Side-chain chemistry of a nanobody against a DUF982 protein

A surface that mixes exposed hydrocarbon with charged groups poses a double problem: a binder must cover the nonpolar atoms without stripping water from charges that it leaves unpaired. The site on this DUF982 domain-containing protein from Alphaproteobacteria was such a surface, built from helices and loops.

Target sequence: MIEVNWGETITLYAPKYKKIEHFRTIEKAQYWLRCKWPEMTAQRSEALLKTQLAMDCLIPVGEAKNAFITAAHAAGYSTRTAT

Starting nanobody: EVQLLESGGGLVQAGDSLRLSCAASGRTISTYSMGWFRQAPGKEREFVAAISRSGGSSYYADSVKGRFTISRDNAKNTVYLQMNSLKPEDTAIYYCAAGRSYYRGGKRVRLGDKYWGQGTQVTVSS

A model of the two together, with the target as the first chain:
């Protein structure tokens, strides 16, 4: 499977769950937004849209990355980025 | 393989409305995400709006949010950009774009392809 790399790893941490999850690709982020997301928020819906648009080459990957980070913050995650 | 032709541009005054059309041929656009971009003289081409393959979701640049509306009519193989409350800063050549992920052997393959129209001029005088 060929996946779209955002160029950075986004790490999500929720202190309540003591779980750390790493997101290097748009596809993994989109899967989690669809299947493993804790709340059906507007920010989740926007991240789903922007990740698909980036995969379709209509918007920059950075826009999808920012939307995913925003959705994670709205869902109560802390985020960290690292190259 | 997808050919895009924009129309509906013209000269208007600030505050006016204008509707752009993008007629597609060669293939149906029903499986493509569609978008509008614009390029003012001496500037880089910039994103304006995009709409999902299904037409259920759209995304806008901050500079046009609340004023522009993208829509699609897959039966007519056409995408629209309704531009309200036009400003001189909206003056540009407007380009339609079509994008889609590609698959090979059941795996996604990124070709990087984005199809462009030839553009339609929009000029907004103060």
């Amino acid at each position: 499977m060929i996946e779209v790399n955002w160029g950075e790893t986004i790490t999500l941490y929720a202190p309540k769950y003591k779980k750390i999850e790493h997101f290097r690709t748009i596809e993994k982020a989109q899967y989690w937004l669809r299947c493993k997301w804790p709340e059906m928020t507007a920010q989740r819906s926007e991240a789903l849209l922007k990740t698909q648009l980036a995969m379709d080459c209509l918007i920059p990957v950075g826009e999808a990355k920012n939307a995913f980070i925003t959705a994670a913050h709205a869902a109560g995650y802390s985020t960290r980025t690292a190259t | 393989e997808v050919q895009l032709l924009e129309s509906g541009g013209g000269l208007v005054q600030a505050g006016d409305s204008l509707r752009l059309s993008c007629a597609a041929s060669g293939r149906t656009i029903s499986t493509y995400s569609m978008g509008w971009f614009r390029q003012a003289p001496g500037k880089e081409r910039e994103f304006v709006a995009a709409i999902s393959r299904s037409g259920g979701s759209s995304y806008y640049a901050d500079s046009v949010k609340g004023r522009f509306t993208i829509s699609r009519d897959n039966a007519k193989n056409t995408v629209y950009l309704q531009m309200n409350s036009l400003k001189p800063e909206d003056t540009a050549i407007y380009y339609c774009a079509a994008g889609r992920s590609y698959y090979r052997g059941g795996k996604r393959v990124r070709l990087g392809d984005k199809y462009w129209g030839q553009g339609t001029q929009v000029t907004v005088s103060s």

Residues were numbered sequentially along each chain, not by an antibody convention. All structures and outcomes came from computation, and none from experiment.

The mutation S54V, in CDR2, was predicted to boost binding. Serine had made no lasting contact, whereas valine rested against target Gln52, probably because its branched hydrocarbon offered more packing surface. Nearby contacts also shifted, with binder Phe37 replacing Ser33 against target Leu58. This mutant became the best design so far, the parent and point of comparison for what followed.

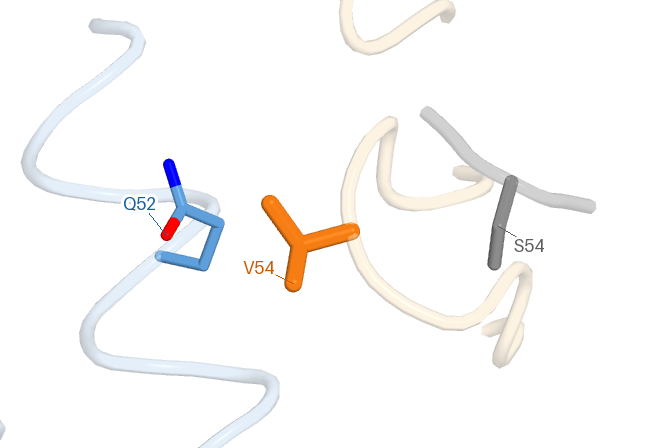
S54V beside target Gln52, with the old side chain overlaid in gray, the new one in orange and the target in blue. Only one of the repeated predictions is pictured each time, with dashes for its possible hydrogen bonds; the text follows the consensus of the predictions, so the two can differ.

S33T+R53S was expected to reduce affinity sharply. Binder Thr33 kept the serine's hydrogen bond to target Asp56 and added contact with Leu58, but binder Ser53 could not replace the arginine's salt bridge to Asp56. Binder Val54, Ser57 and Tyr59 also lost packing. The missing charge pair was a likely cause, although neither mutation was tested alone.

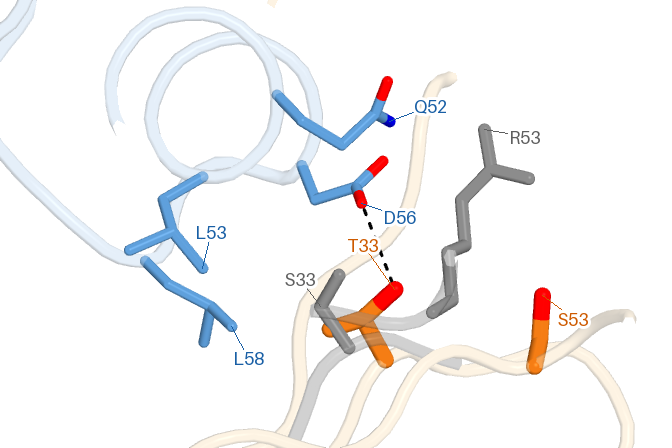
S33T+R53S with target Gln52, Leu53, Asp56 and Leu58.

For G35L+R108L, a large loss of binding was predicted. Binder Arg108 had formed a salt bridge with target Glu27 and hydrogen bonds to the backbones of Ile2 and Met55, while binder Gly35 had grazed target Leu58. The mutant could not be placed reliably on the target, so lost polar pairing and crowding at position 35 remained conjectures.

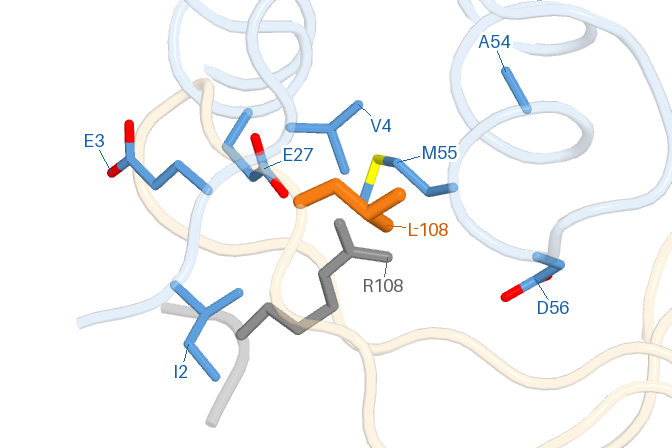
R108L superimposed on the earlier pose, among target Ile2, Glu27, Met55 and their neighbors.

A97G+G112Q left predicted affinity essentially unchanged. Binder residue 97 stayed at the margin of target Leu58, while the new Gln112 packed against target Cys57. Binder Tyr103 traded packing on target Met55 for a hydrogen bond to Glu27, and binder Arg108 lost its backbone bond to target Ile2. Gains and losses may have canceled, and the pair was not kept.

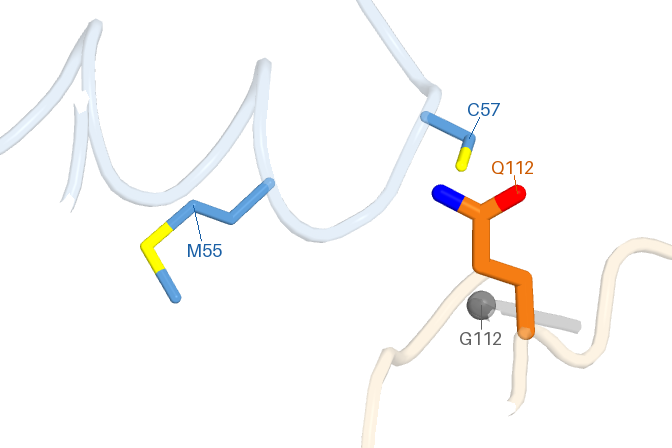
G112Q near target Met55 and Cys57.

The A50L+R100N mutant was predicted to bind far more weakly. Binder Ala50 had sat against target Leu53, and binder Arg100 had only brushed target Asp56. Leucine may have been too bulky for a space that suited a methyl group, but no dependable pose emerged to show this, and the two effects could not be separated.

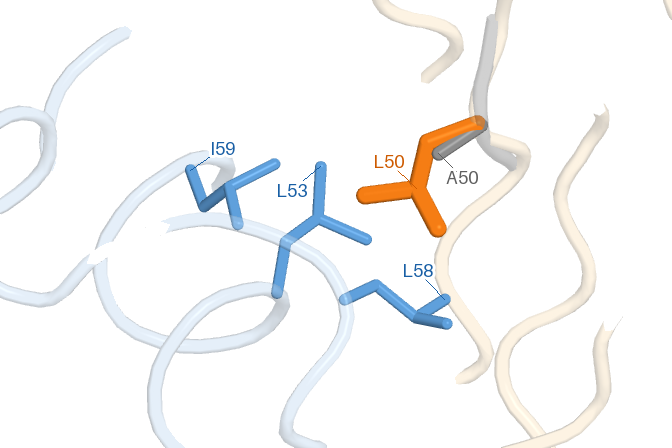
A50L superimposed on the earlier pose, facing target Leu53, Leu58 and Ile59.

S52N was expected to reduce affinity. The serine had lightly touched target Leu49, Gln52 and Leu53. Asparagine packed against the first two, but binder Ser57 lost its own contact with Leu49, suggesting that the larger side chain gained contact at a neighbor's expense.

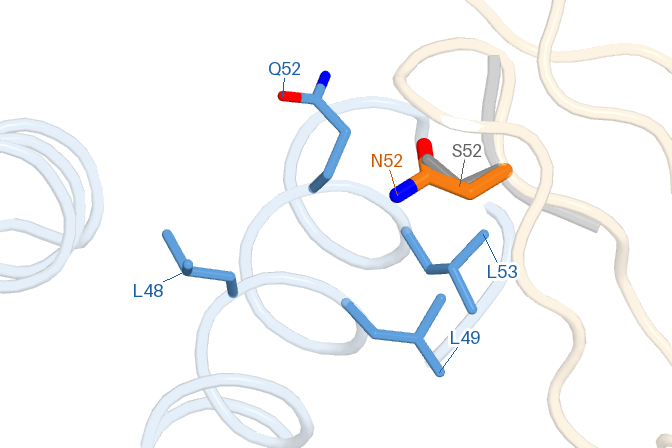
S52N with target Leu48, Leu49, Gln52 and Leu53.

V54N+R110L was predicted to diminish binding greatly. Polar Asn54 gave up the valine's contact with target Gln52, and binder Arg53 no longer packed against target Asp56. Binder Leu110 found no stable partner where arginine had skimmed target Ile2. The result fitted a preference for nonpolar packing at position 54 without isolating it.

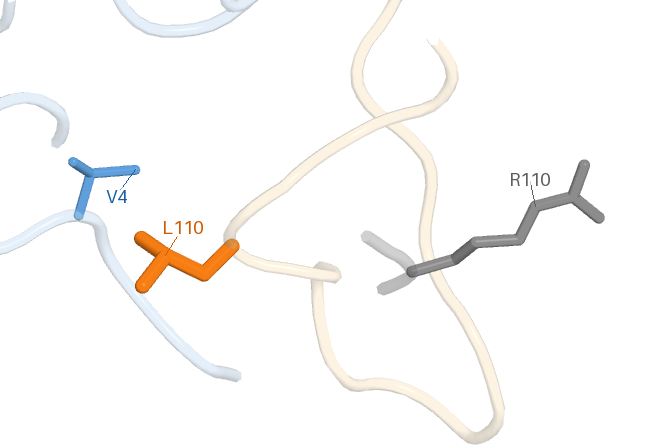
R110L near target Val4, with the old binder overlaid on the new pose.

D113E+K114I, in CDR3, was expected to enhance affinity. Binder Lys114 had packed against target Cys57 and hydrogen-bonded to its backbone. Isoleucine lost that bond but covered both Cys57 and Leu58, while binder Glu113 stayed peripheral. A hydrocarbon plausibly suited this nonpolar loop better than a charged group, though either mutation could have contributed. Both joined S54V in the best design so far.

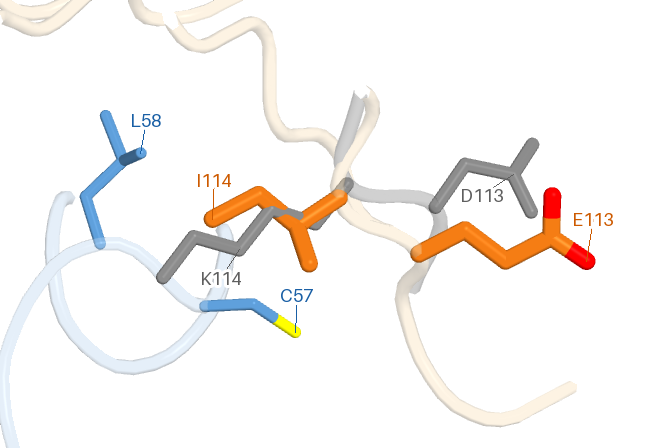
D113E+K114I beside target Cys57 and Leu58.

With I51W+R110W, predicted binding strengthened. Binder residue 51 still made only glancing contact with target Leu53. Binder Trp110, unlike the marginal arginine, packed against target Glu27 and Met55, hydrogen-bonded to Glu27 and paired its backbone with that of Val4. An indole offers both a broad face and a hydrogen-bond donor, which may suit such a mixed patch. Binder Tyr102, Val109 and Gly112 also engaged target Met1, Glu3 and Ile2, respectively, although binder Arg108 stopped packing on Ile2. Both mutations were carried forward.

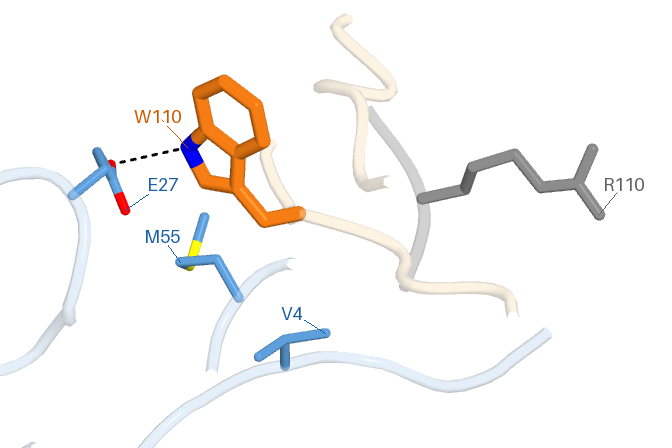
R110W with target Val4, Glu27 and Met55, the old binder overlaid on the new pose.

R100S was predicted to diminish binding. Arginine and serine alike lay at the fringe of target Met55 and Asp56, so the contacts did not explain the loss.

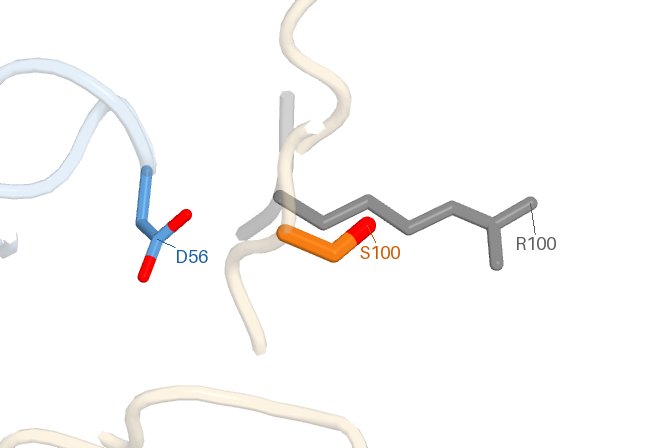
R100S next to target Asp56.

Lower affinity was expected for W110E+L111P. The tryptophan's contacts with target Val4, Glu27 and Met55 disappeared, as did the leucine's packing against Met1 and Glu3. Binder Tyr102, Val109 and Gly112 lost contacts with the target's N-terminus too. Glutamate may have been repelled by the acidic patch, and proline may have distorted the backbone pairing.

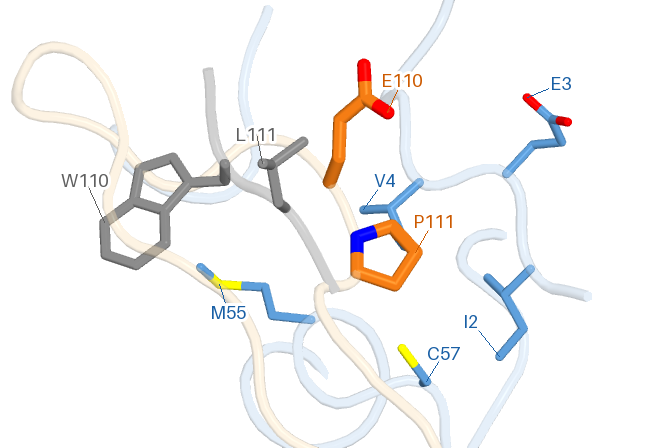
W110E+L111P with target Ile2, Glu3, Val4, Met55 and Cys57, the old binder overlaid.

S52D+S58D was predicted to weaken binding. Binder Asp52 gained a hydrogen bond to target Gln52 but pressed a negative charge against target Asp56, a probable source of repulsion. Binder Asp58 made no lasting contact where serine had grazed target Leu49, and binder Ser57 again lost its packing on that leucine.

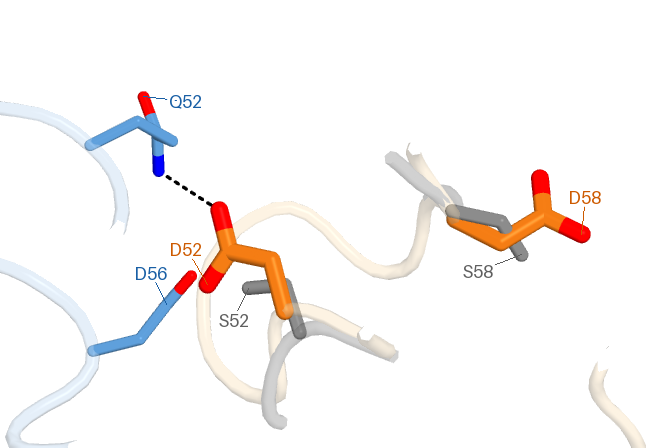
S52D+S58D with target Gln52 and Asp56, the old binder overlaid.

The combination S52N+W110R was expected to reduce affinity. As before, binder Asn52 met target Leu49 and Gln52 while binder Ser57 lost contact. The restored Arg110 kept none of the tryptophan's interactions, despite a charge complementary to target Glu27. Because S52N had been unfavorable alone, the cost of removing tryptophan remained uncertain.

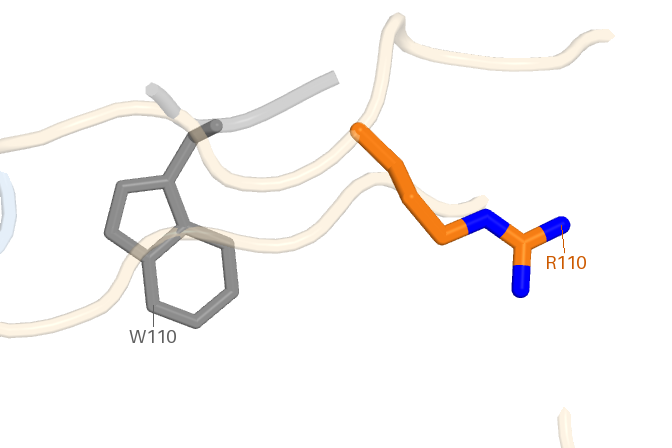
W110R with the old binder overlaid and no target residue near enough to draw.

E113K lowered the predicted affinity. Both side chains only skirted target Asp56 and Cys57, but binder Ser101, Tyr102 and Val109 lost packing against target Met55, Met1 and Glu3, respectively. Simple attraction to Asp56 would have favored lysine, so an indirect effect on the shape of CDR3 seemed more likely.

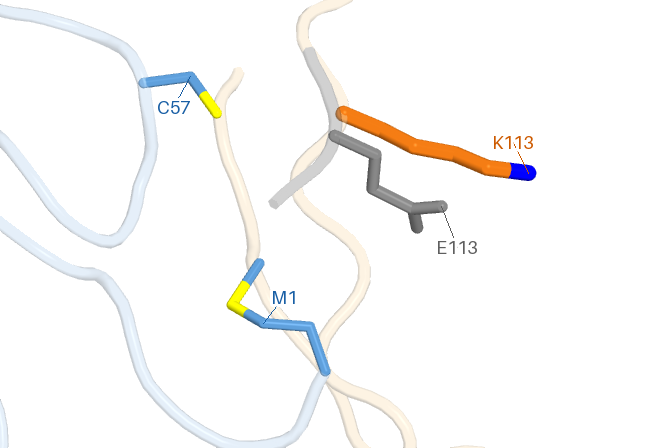
E113K near target Met1 and Cys57.

W51M was expected to make little difference to binding. Methionine, like tryptophan, scarcely reached target Leu53, implying that an aromatic ring was not essential here. The best design so far retained Trp51.

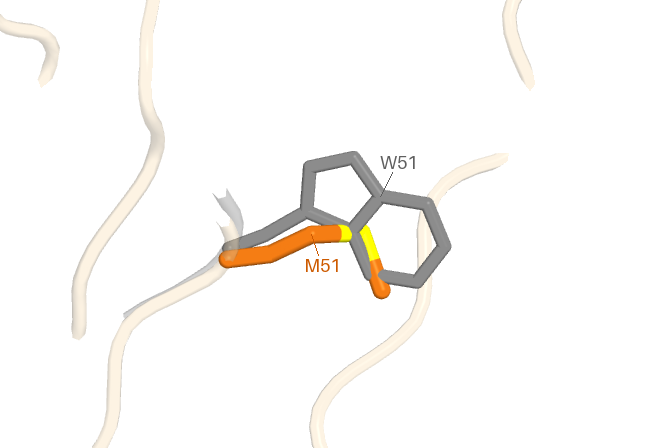
W51M, with no target residue within drawing range.

Y59G+Y102D was predicted to diminish binding severely. Binder Tyr59 had spanned target Leu49, Lys50, Leu53 and Ile59 and hydrogen-bonded to Glu63, whereas glycine kept only a trace of the Leu49 contact. Binder Asp102 lost the tyrosine's packing on target Met1. Binder Ser101 also lost a hydrogen bond to target Asp56, although binder Arg100 gained one through its backbone. Removing aromatic surface probably drove the decline, but each ring's share was unresolved.

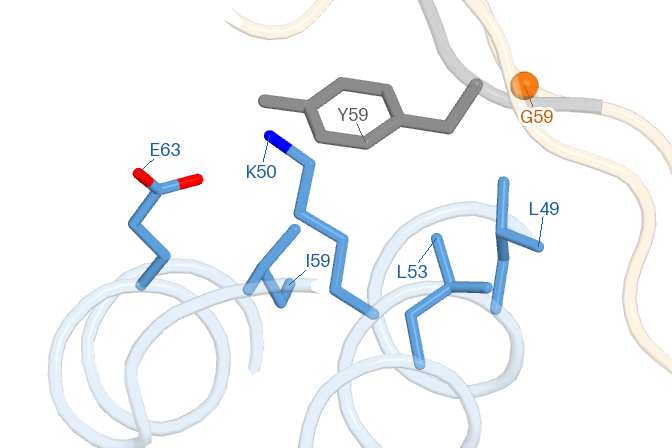
Y59G facing target Leu49, Lys50, Leu53, Ile59 and Glu63.

The best design overall carried I51W+S54V+R110W+D113E+K114I. It was predicted to bind much more strongly than the starting nanobody, with moderate confidence in the modeled interface.

Final sequence: EVQLLESGGGLVQAGDSLRLSCAASGRTISTYSMGWFRQAPGKEREFVAAWSRVGGSSYYADSVKGRFTISRDNAKNTVYLQMNSLKPEDTAIYYCAAGRSYYRGGKRVWLGEIYWGQGTQVTVSS

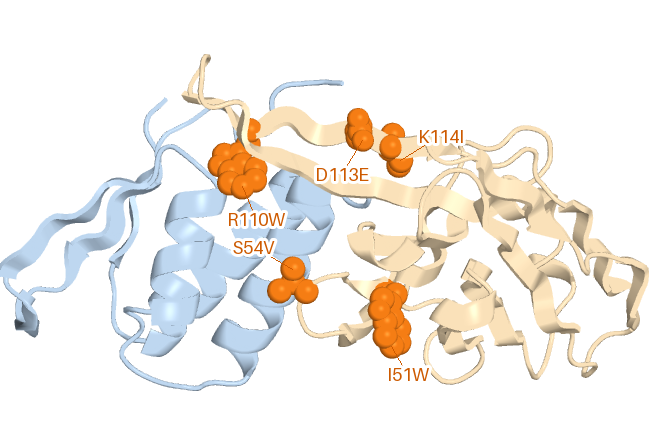
The final complex, with the target in pale blue, the binder in pale orange and the mutated side chains as orange spheres.

Taken together, the predictions favored polar partners for target Asp56, supplied by binder Ser33, Arg53 and Ser101, surrounded by nonpolar packing. Aromatic side chains able to hydrogen-bond suited the mixed patches: binder Tyr59 by target Leu49, Leu53 and Glu63, and binder Trp110 by target Glu27 and Met55. Branched hydrocarbons appeared to suit binder positions 54 and 114, framework Phe37 and Phe47 covered target Leu58 and Ile59, and binder residues 109 to 112 lay along the target's N-terminus. The predictions also favored keeping the binder's small Ser52, along with Arg100 and Glu113 despite their sparse contacts. More tentatively, since the evidence came from paired mutations, they argued against bulk at binder positions 35 and 50, acids at 52, 102 and 110, proline at 111, and removal of Arg53, Tyr59 or Arg108.